Antibody Fv designs against a putative bacterial endonuclease

Target sequence (residues unprefixed below): MFTVYVLHCPSYNKIYIGFTSDLESRLKSHNIFASKGWTIKFRPWVLIYTEEYTSKAEAMKREKNFKGAKGRAEIWNMIKLRKDN

Starting Fv (heavy chain H:, light chain L:, each numbered sequentially): VH: QVQLLESGGKLVKPGGSLRLSCAASGFTLSRYYMIWIRQAPGKGLEWISYIYPYSDYAIYADSLMGRFTISRDNAKNSLYLQMNSLRTEDTAVYYCARGRIPQSIPRGLGGYYDHWGQGTLVTVSS VL: DIVMTQSPLSLPVTPGEPASISCRSSQSFVPLFGHYGLEWYLQKPGQSPQLLIYLASKRASGVPDRFSGSGSGTDFTLKISRVEAEDAGVYYCMQSLKNPDTFGGGTKVEIK

Co-folded model of the target and the binder:
Amino acid sequence: MFTVYVLHCPSYNKIYIGFTSDLESRLKSHNIFASKGWTIKFRPWVLIYTEEYTSKAEAMKREKNFKGAKGRAEIWNMIKLRKDN
Amino acid sequence: QVQLLESGGKLVKPGGSLRLSCAASGFTLSRYYMIWIRQAPGKGLEWISYIYPYSDYAIYADSLMGRFTISRDNAKNSLYLQMNSLRTEDTAVYYCARGRIPQSIPRGLGGYYDHWGQGTLVTVSS
Amino acid sequence: DIVMTQSPLSLPVTPGEPASISCRSSQSFVPLFGHYGLEWYLQKPGQSPQLLIYLASKRASGVPDRFSGSGSGTDFTLKISRVEAEDAGVYYCMQSLKNPDTFGGGTKVEIK
């Protein structure tokens, strides 16, 4: 099971799109345990959207597509209208 | 089976404080949005607050003016509502509820409240 | 805040007859990820609310297919094709489009 996920940082109004086979562990890394990387600059992160896939290849393809202009626009529309989903 | 059980509701005087509890079973509470909703006697439903999954970040109804605090204890699989500076208009049955993260695939869940507890009555009266 | 207006406020129904409940929002819904953030809950006498319909049209687990939801924009409808005695209670719509989540005022369905 692979999860494509979207994080929002309310304090800095940033988004992060990723995928993982272990969502709980990955979220702890973003918010707590990682010592390097872009996401540590904008903690805390909240989870606002997920999609689940049985195939890693499909999850990777979806993540890449979601990071494009159209996917980001839809995420920002959700945040503008409803910040807590 | 998913269950939510509120407790702690009682009679309190205006200006008082009270902590409500919501014990969860059949699921890991920290993986879900958790919500408090209230219903004044003979009235409709009013959203109070929710807390994000995997996080302590919470959103509150503006009408509460910072008097209430939602929290969770993952070790006890429990949700709390700390209520301070209580007023007579806070008299209501308080429900906890479980919310889902929006999803677009067959496990498909939105920001809706799929399970509710039985409620606990808070009466604020002189 | 988005205001949700339900009609009728009270709906007496004979068992076996259809029922229709309207919910109207003060702001137009746009779909997000293909979904409208509009839910229906039933509160039976003496009970806590229970989810009936989510994302405007999807039935929650265990909800009979006599319940259906539809709508878009500002106008949403819950239909019960053949009302049964166990359907009595207060029906609430709720929007989850914008923070804060807000409920309609309720429609009391009474069985004659």

All structures were computed, and every statement about binding rests on an assessment of those predicted interfaces, not on measurement.

Trial 1. H:S30R + H:L109S + L:D101F was predicted to be helpful and became the template, the design on which further swaps were made. In CDR-H1, H:R30 formed a salt bridge with the target's E24, where serine had made no steady contact. In CDR-L3, L:F101 gave up aspartate's salt bridge and only grazed R82, while H:109 in CDR-H3 stayed unengaged. The new charge pair may have outweighed the losses, which included backbone hydrogen bonds to L47 and T50.

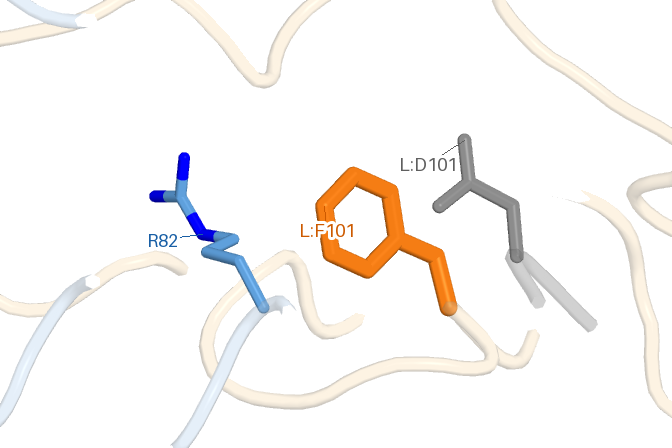
L:D101F beside R82, with the old side chain gray, the new one orange and target residues blue. Dashes in these pictures mark polar contacts in a single prediction; the text follows the consensus of the predictions, so the two can differ.

Trial 2. With H:Y50F + L:S96L + L:K98V, predicted binding was weaker. In CDR-L3, L:L96 kept the backbone hydrogen bond to R82, and L:V98 still lay against L81. H:Y50 in CDR-H2 lost its hydroxyl and its faint touch on R82. Such small contact changes did not explain the decline.

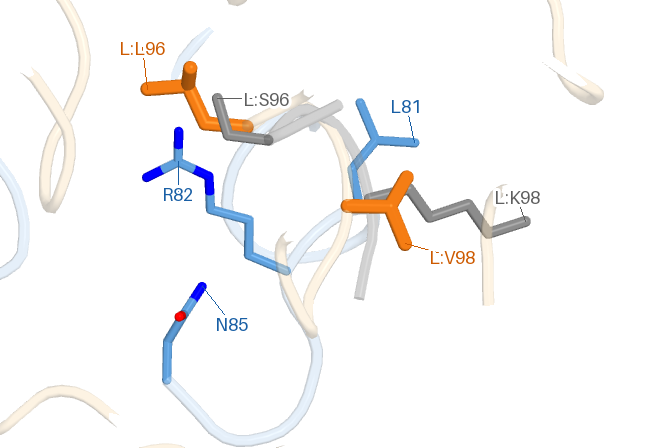
L:K98V and L:S96L with L81, R82 and N85.

Trial 3. H:P53L + H:S104T + L:F33D was strongly disfavored by the calculation, which found no reliable binding mode. L:F33 in CDR-L1 had nestled among Y49, F66, E74, I75 and M78, whereas the heavy-chain residues had made little or no contact. Putting a carboxylate into that largely hydrophobic patch, beside E74, was the likeliest cause.

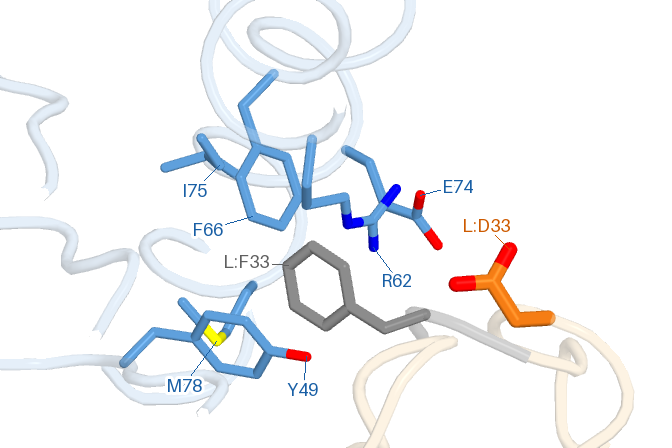
L:F33D overlaid on the template's pose, among Y49, F66, E74, I75 and M78.

Trial 4. H:R100G was predicted to be harmless but no better, and was not kept. Neither residue at this CDR-H3 position held onto the target. Backbone hydrogen bonds to R82 appeared elsewhere, while H:I105 left E51.

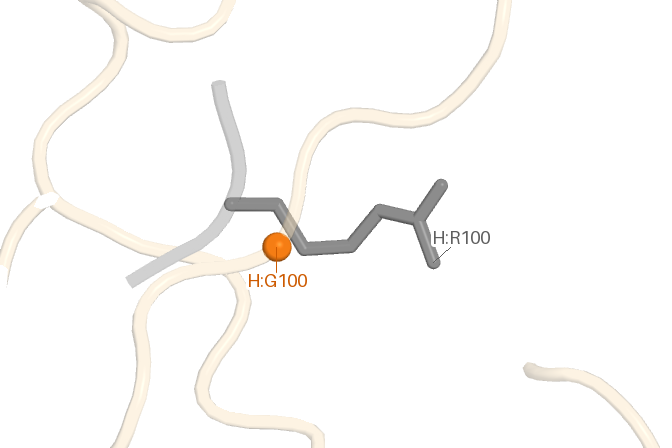
H:R100G, with no target residue near enough to draw.

Trial 5. H:G108D + H:Y113F + L:H35Y left predicted binding about the same, so the template stood. H:D108 in CDR-H3 merely brushed Y49 and T50, where glycine had been unengaged. The other positions made no lasting contact before or after, which probably explained their tolerance.

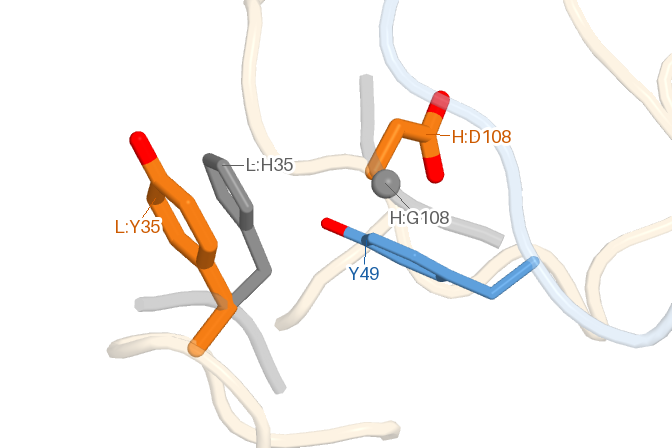
H:G108D and L:H35Y, with Y49.

Trial 6. H:R31A + H:Y33W + H:S109D was expected to enhance affinity and became the template. H:A31 surrendered a salt bridge with E24, which H:R30 could still supply. The larger ring of H:W33 in CDR-H1 reached I48, and the previously unengaged H:109 now rested on Y49 and made a backbone hydrogen bond to R82. H:P106 also paired backbone to backbone with E52. Closer fit along the target's strand plausibly helped, though no swap was tested alone.

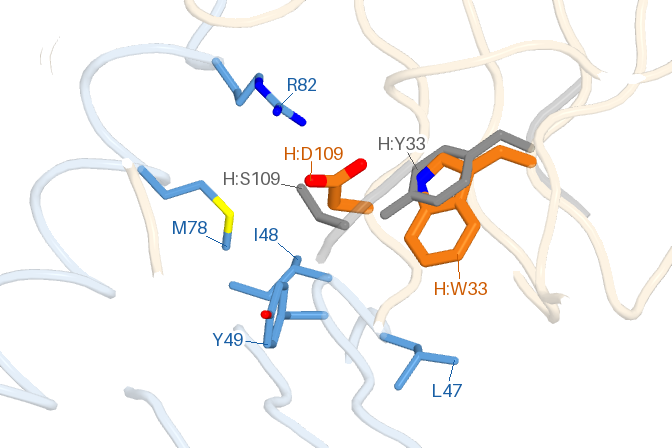
H:S109D and H:Y33W with I48, Y49 and R82.

Trial 7. Predicted binding was much weaker with H:Y52W + H:I101K + L:N99Y. L:N99 in CDR-L3 had hydrogen-bonded to L81, R82 and D84; tyrosine only leaned on R82, suggesting that this stretch suited a small polar residue. H:W52 in CDR-H2 traded I48 for L47, and H:W33 also lost I48. H:101 was unengaged either way.

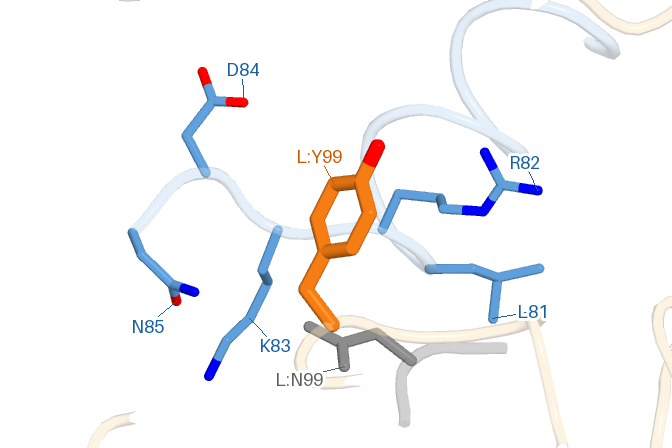
L:N99Y beside the target segment from L81 to N85.

Trial 8. The calculation disfavored H:P102E + H:D109L + L:S96G. H:L109 and L:G96 kept their backbone bonds to R82, but H:109 left Y49 and H:102 lost its slight touch on E52. CDR-H3 also lost its backbone pairing with T50 and E52, perhaps because replacing proline or aspartate altered the loop's shape.

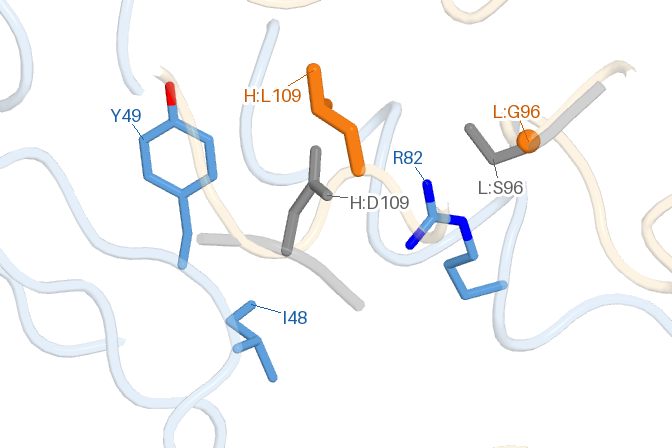
H:D109L and L:S96G with I48, Y49 and R82.

Trial 9. H:Y52F + H:Y54R + H:I59L, all in CDR-H2, was predicted to be very harmful, and no dependable pose emerged. H:Y52 had covered V46 and I48, H:Y54 had lain against E24, L27 and L47, and H:I59 had touched D84. Arginine might have complemented E24, but probably replaced a ring poorly against the leucines.

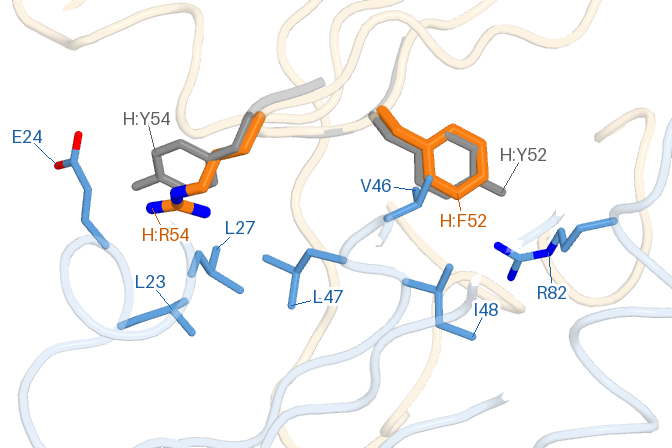
H:Y54R and H:Y52F overlaid on the template's pose, near E24, L27, V46, L47 and I48.

Trial 10. H:R100G, now on the trial 6 template, was favored by the calculation and carried forward. The position still made no steady contact, so contacts did not account for the gain. Glycine may have eased CDR-H3 into its bound shape; the neutral result in trial 4 suggested that any benefit depended on the surrounding sequence.

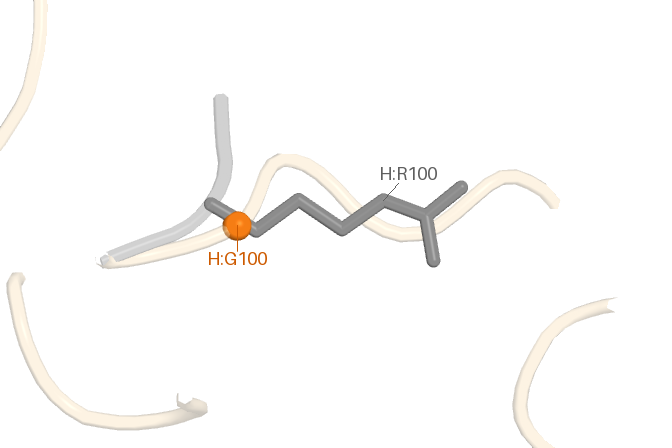
H:R100G, without any target residue in drawing range.

Trial 11. H:Y57F + L:L32K + L:K98I was expected to reduce affinity sharply, and the complex could not be modelled with confidence. H:Y57 in CDR-H2 had sat on P10 and V46, L:L32 in CDR-L1 on M78, and L:K98 on L81. A charge against nonpolar M78 was a plausible culprit, though the other swaps could have contributed.

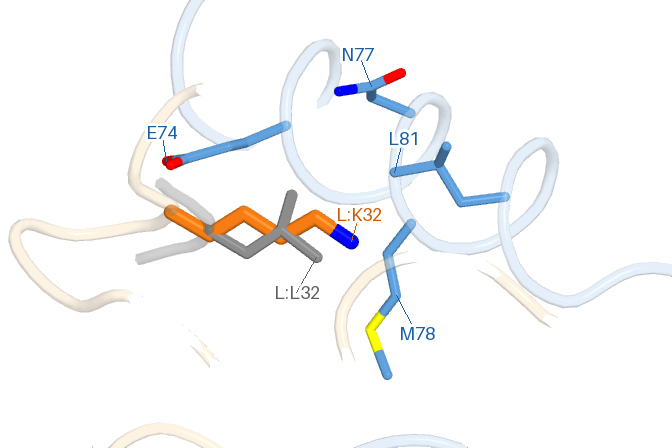
L:L32K overlaid on the template's pose, near E74, N77, M78 and L81.

Trial 12. H:G108F + L:L32M + L:G34R made predicted binding far weaker. H:G108 had hydrogen-bonded through its backbone to T50, and phenylalanine lost that hold. In CDR-L1, L:G34 had grazed E74, whereas arginine came close to R62, probably causing repulsion. L:M32 kept M78 and added L81, making it the least likely cause.

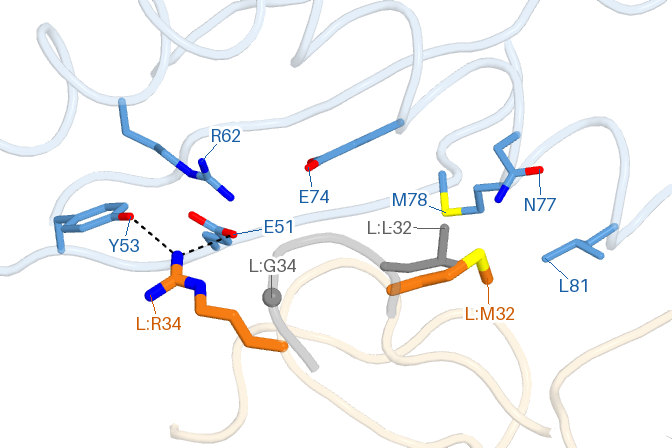
L:L32M and L:G34R with R62, E74, M78 and L81.

Trial 13. H:R30K + H:W33L + L:S96Q was predicted to be harmful. H:K30 preserved the E24 salt bridge but approached the like charge of K28. The smaller H:L33 no longer reached I48, and L:Q96 lost the backbone bond to R82. New packing by H:I101 on L47 and I48 apparently did not compensate.

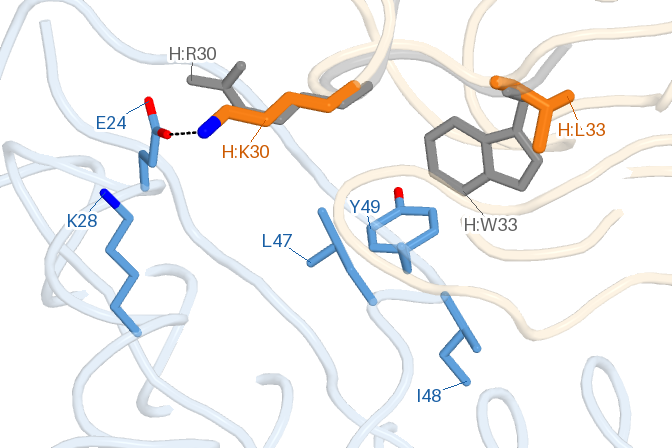
H:R30K and H:W33L with E24, K28 and I48.

Trial 14. H:Y50D + H:G108P + L:L97F was heavily disfavored by the calculation. H:D50 lost tyrosine's hydrogen bond to R82, perhaps being too short despite its complementary charge. Proline, which has no backbone NH, lost the bonds from H:108 to T50, and H:P106 came away from E52. In CDR-L3, L:F97 kept L81 but lost its backbone bond to R82.

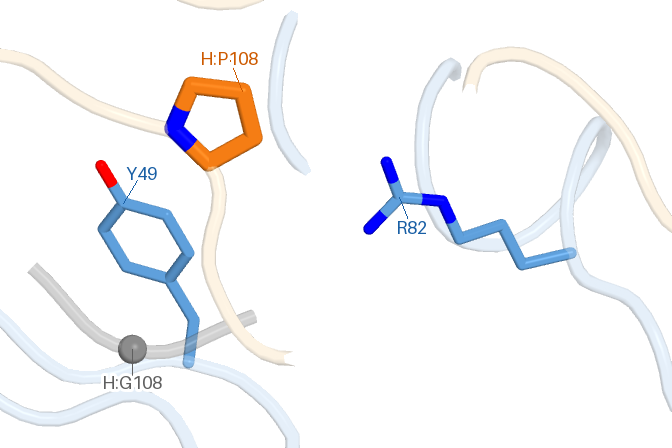
H:G108P near Y49 and R82, with the earlier binder overlaid on the new pose.

Trial 15. Predicted binding fell steeply with H:W33Y + H:D109L + L:F101Y. H:Y33 exchanged packing on I48 for a hydrogen bond to R82. Meanwhile H:L109, though still on Y49, lost its backbone bond to R82, H:Y50 lost its bond there too, and L:Y101 only skimmed that arginine. The arrangement around R82 seemed sensitive even to conservative aromatic swaps, although their share was not isolated.

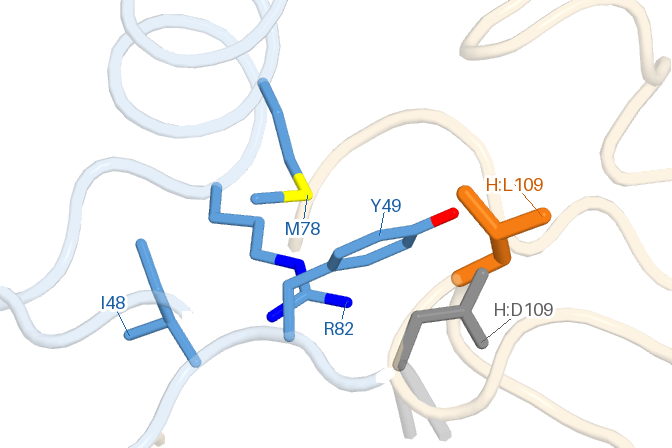
H:D109L with I48, Y49, M78 and R82.

Trial 16. H:Y57R + H:R107Y + L:F101A was predicted to be severely harmful, leaving no trustworthy pose. H:R107 in CDR-H3 had hydrogen-bonded to Y49 and lain against acidic E51, a setting suited to a long cationic side chain. The swaps also removed the rings from H:57, over P10 and V46, and L:101, against R82. Any of these losses could have mattered.

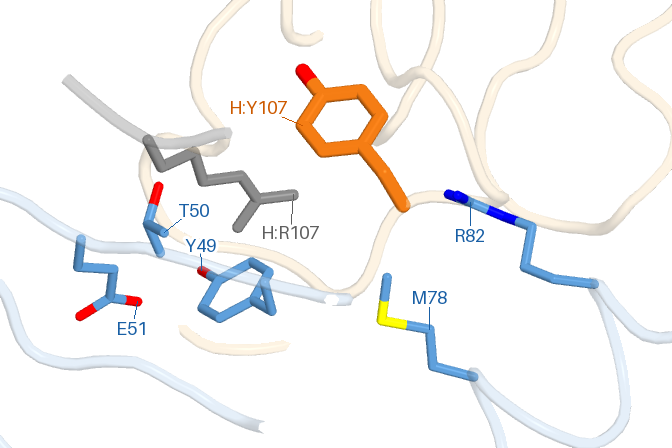
H:R107Y overlaid on the template's pose, near Y49, T50 and E51.

Trial 17. H:Y52Q + H:Y54V + H:Y57M was expected to reduce affinity greatly. H:Q52 retained only V46 and H:V54 only L27, while H:M57 still covered P10 and V46. The CDR-H2 rings had probably supplied a breadth of packing that these side chains could not, and a new salt bridge between H:D109 and R82 did not offset the loss.

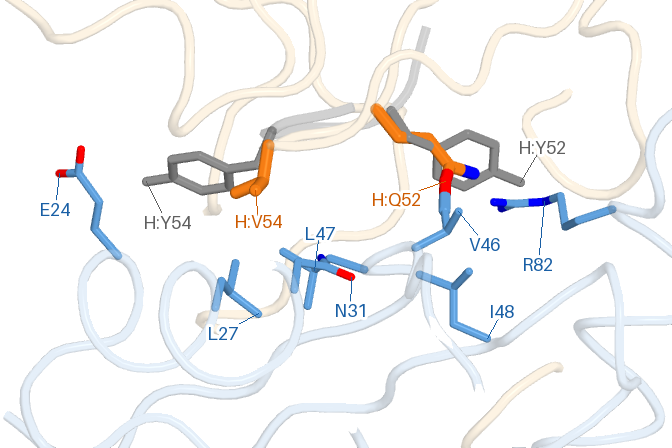
H:Y52Q and H:Y54V with E24, L27, V46, L47 and I48.

Trial 18. The calculation strongly disfavored H:Y52L + H:Y54H + H:I59D and gave no credible pose. Smaller side chains replaced the tyrosines over V46, I48, L27 and L47, probably thinning the hydrophobic contact. H:I59 had rested on R82 and D84, so aspartate there may also have been repelled by D84.

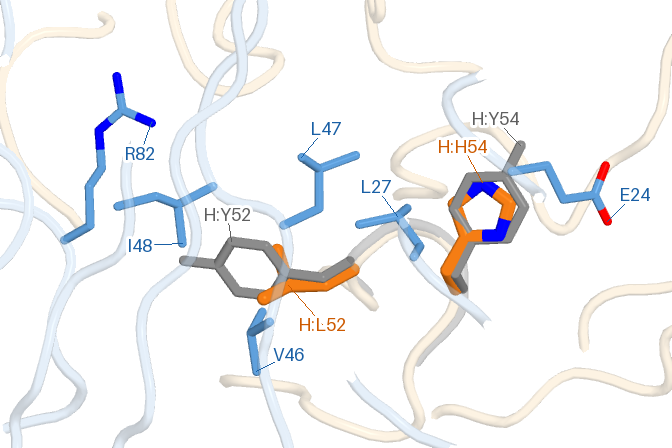
H:Y54H and H:Y52L overlaid on the template's pose, near L27, V46, L47 and I48.

The best design overall came from trial 10 and carried H:S30R + H:R31A + H:Y33W + H:R100G + H:L109D + L:D101F. Its interface was modelled with confidence, and its predicted binding was far stronger than that of the starting Fv.

Final sequence: VH: QVQLLESGGKLVKPGGSLRLSCAASGFTLRAYWMIWIRQAPGKGLEWISYIYPYSDYAIYADSLMGRFTISRDNAKNSLYLQMNSLRTEDTAVYYCARGGIPQSIPRGDGGYYDHWGQGTLVTVSS VL: DIVMTQSPLSLPVTPGEPASISCRSSQSFVPLFGHYGLEWYLQKPGQSPQLLIYLASKRASGVPDRFSGSGSGTDFTLKISRVEAEDAGVYYCMQSLKNPFTFGGGTKVEIK

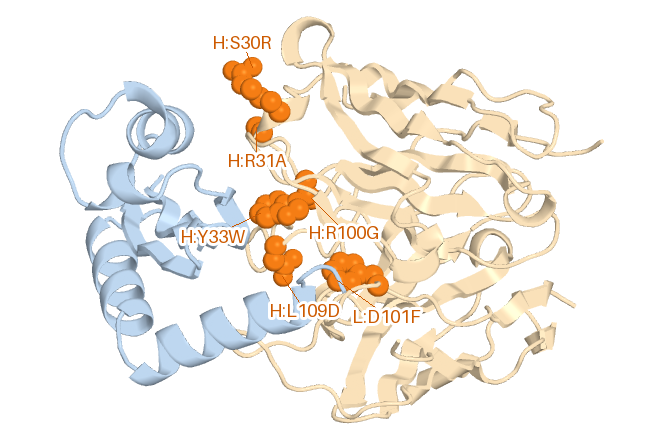
The whole final complex, with the target pale blue, the binder pale orange and side chains that differ from the start as orange spheres.

Most swaps were tested in groups, so the preferences at single positions remained inferences. The predictions favored broad aromatic side chains on the target's hydrophobic surfaces: H:W33, H:Y52, H:Y54 and H:Y57 over P10, L27 and V46 to I48, and L:F33 among Y49, F66, I75 and M78, with nonpolar L:32 alongside. They favored arginine at H:30 for E24, and a CDR-H3 whose backbone paired with T50 and E52, using H:P106, H:R107, H:G108 and H:D109, with glycine at H:100 away from the contact. Around L81 to D84, they favored hydrogen bonds from H:Y50, the small polar L:N99 and the CDR-L3 backbone, with L:F101 against R82.

The changes to avoid, by the same predictions, were charges on the hydrophobic patches, like charges near K28, R62 or D84, replacement of the CDR-H2 tyrosines, and phenylalanine or proline at H:108 once its backbone had engaged T50.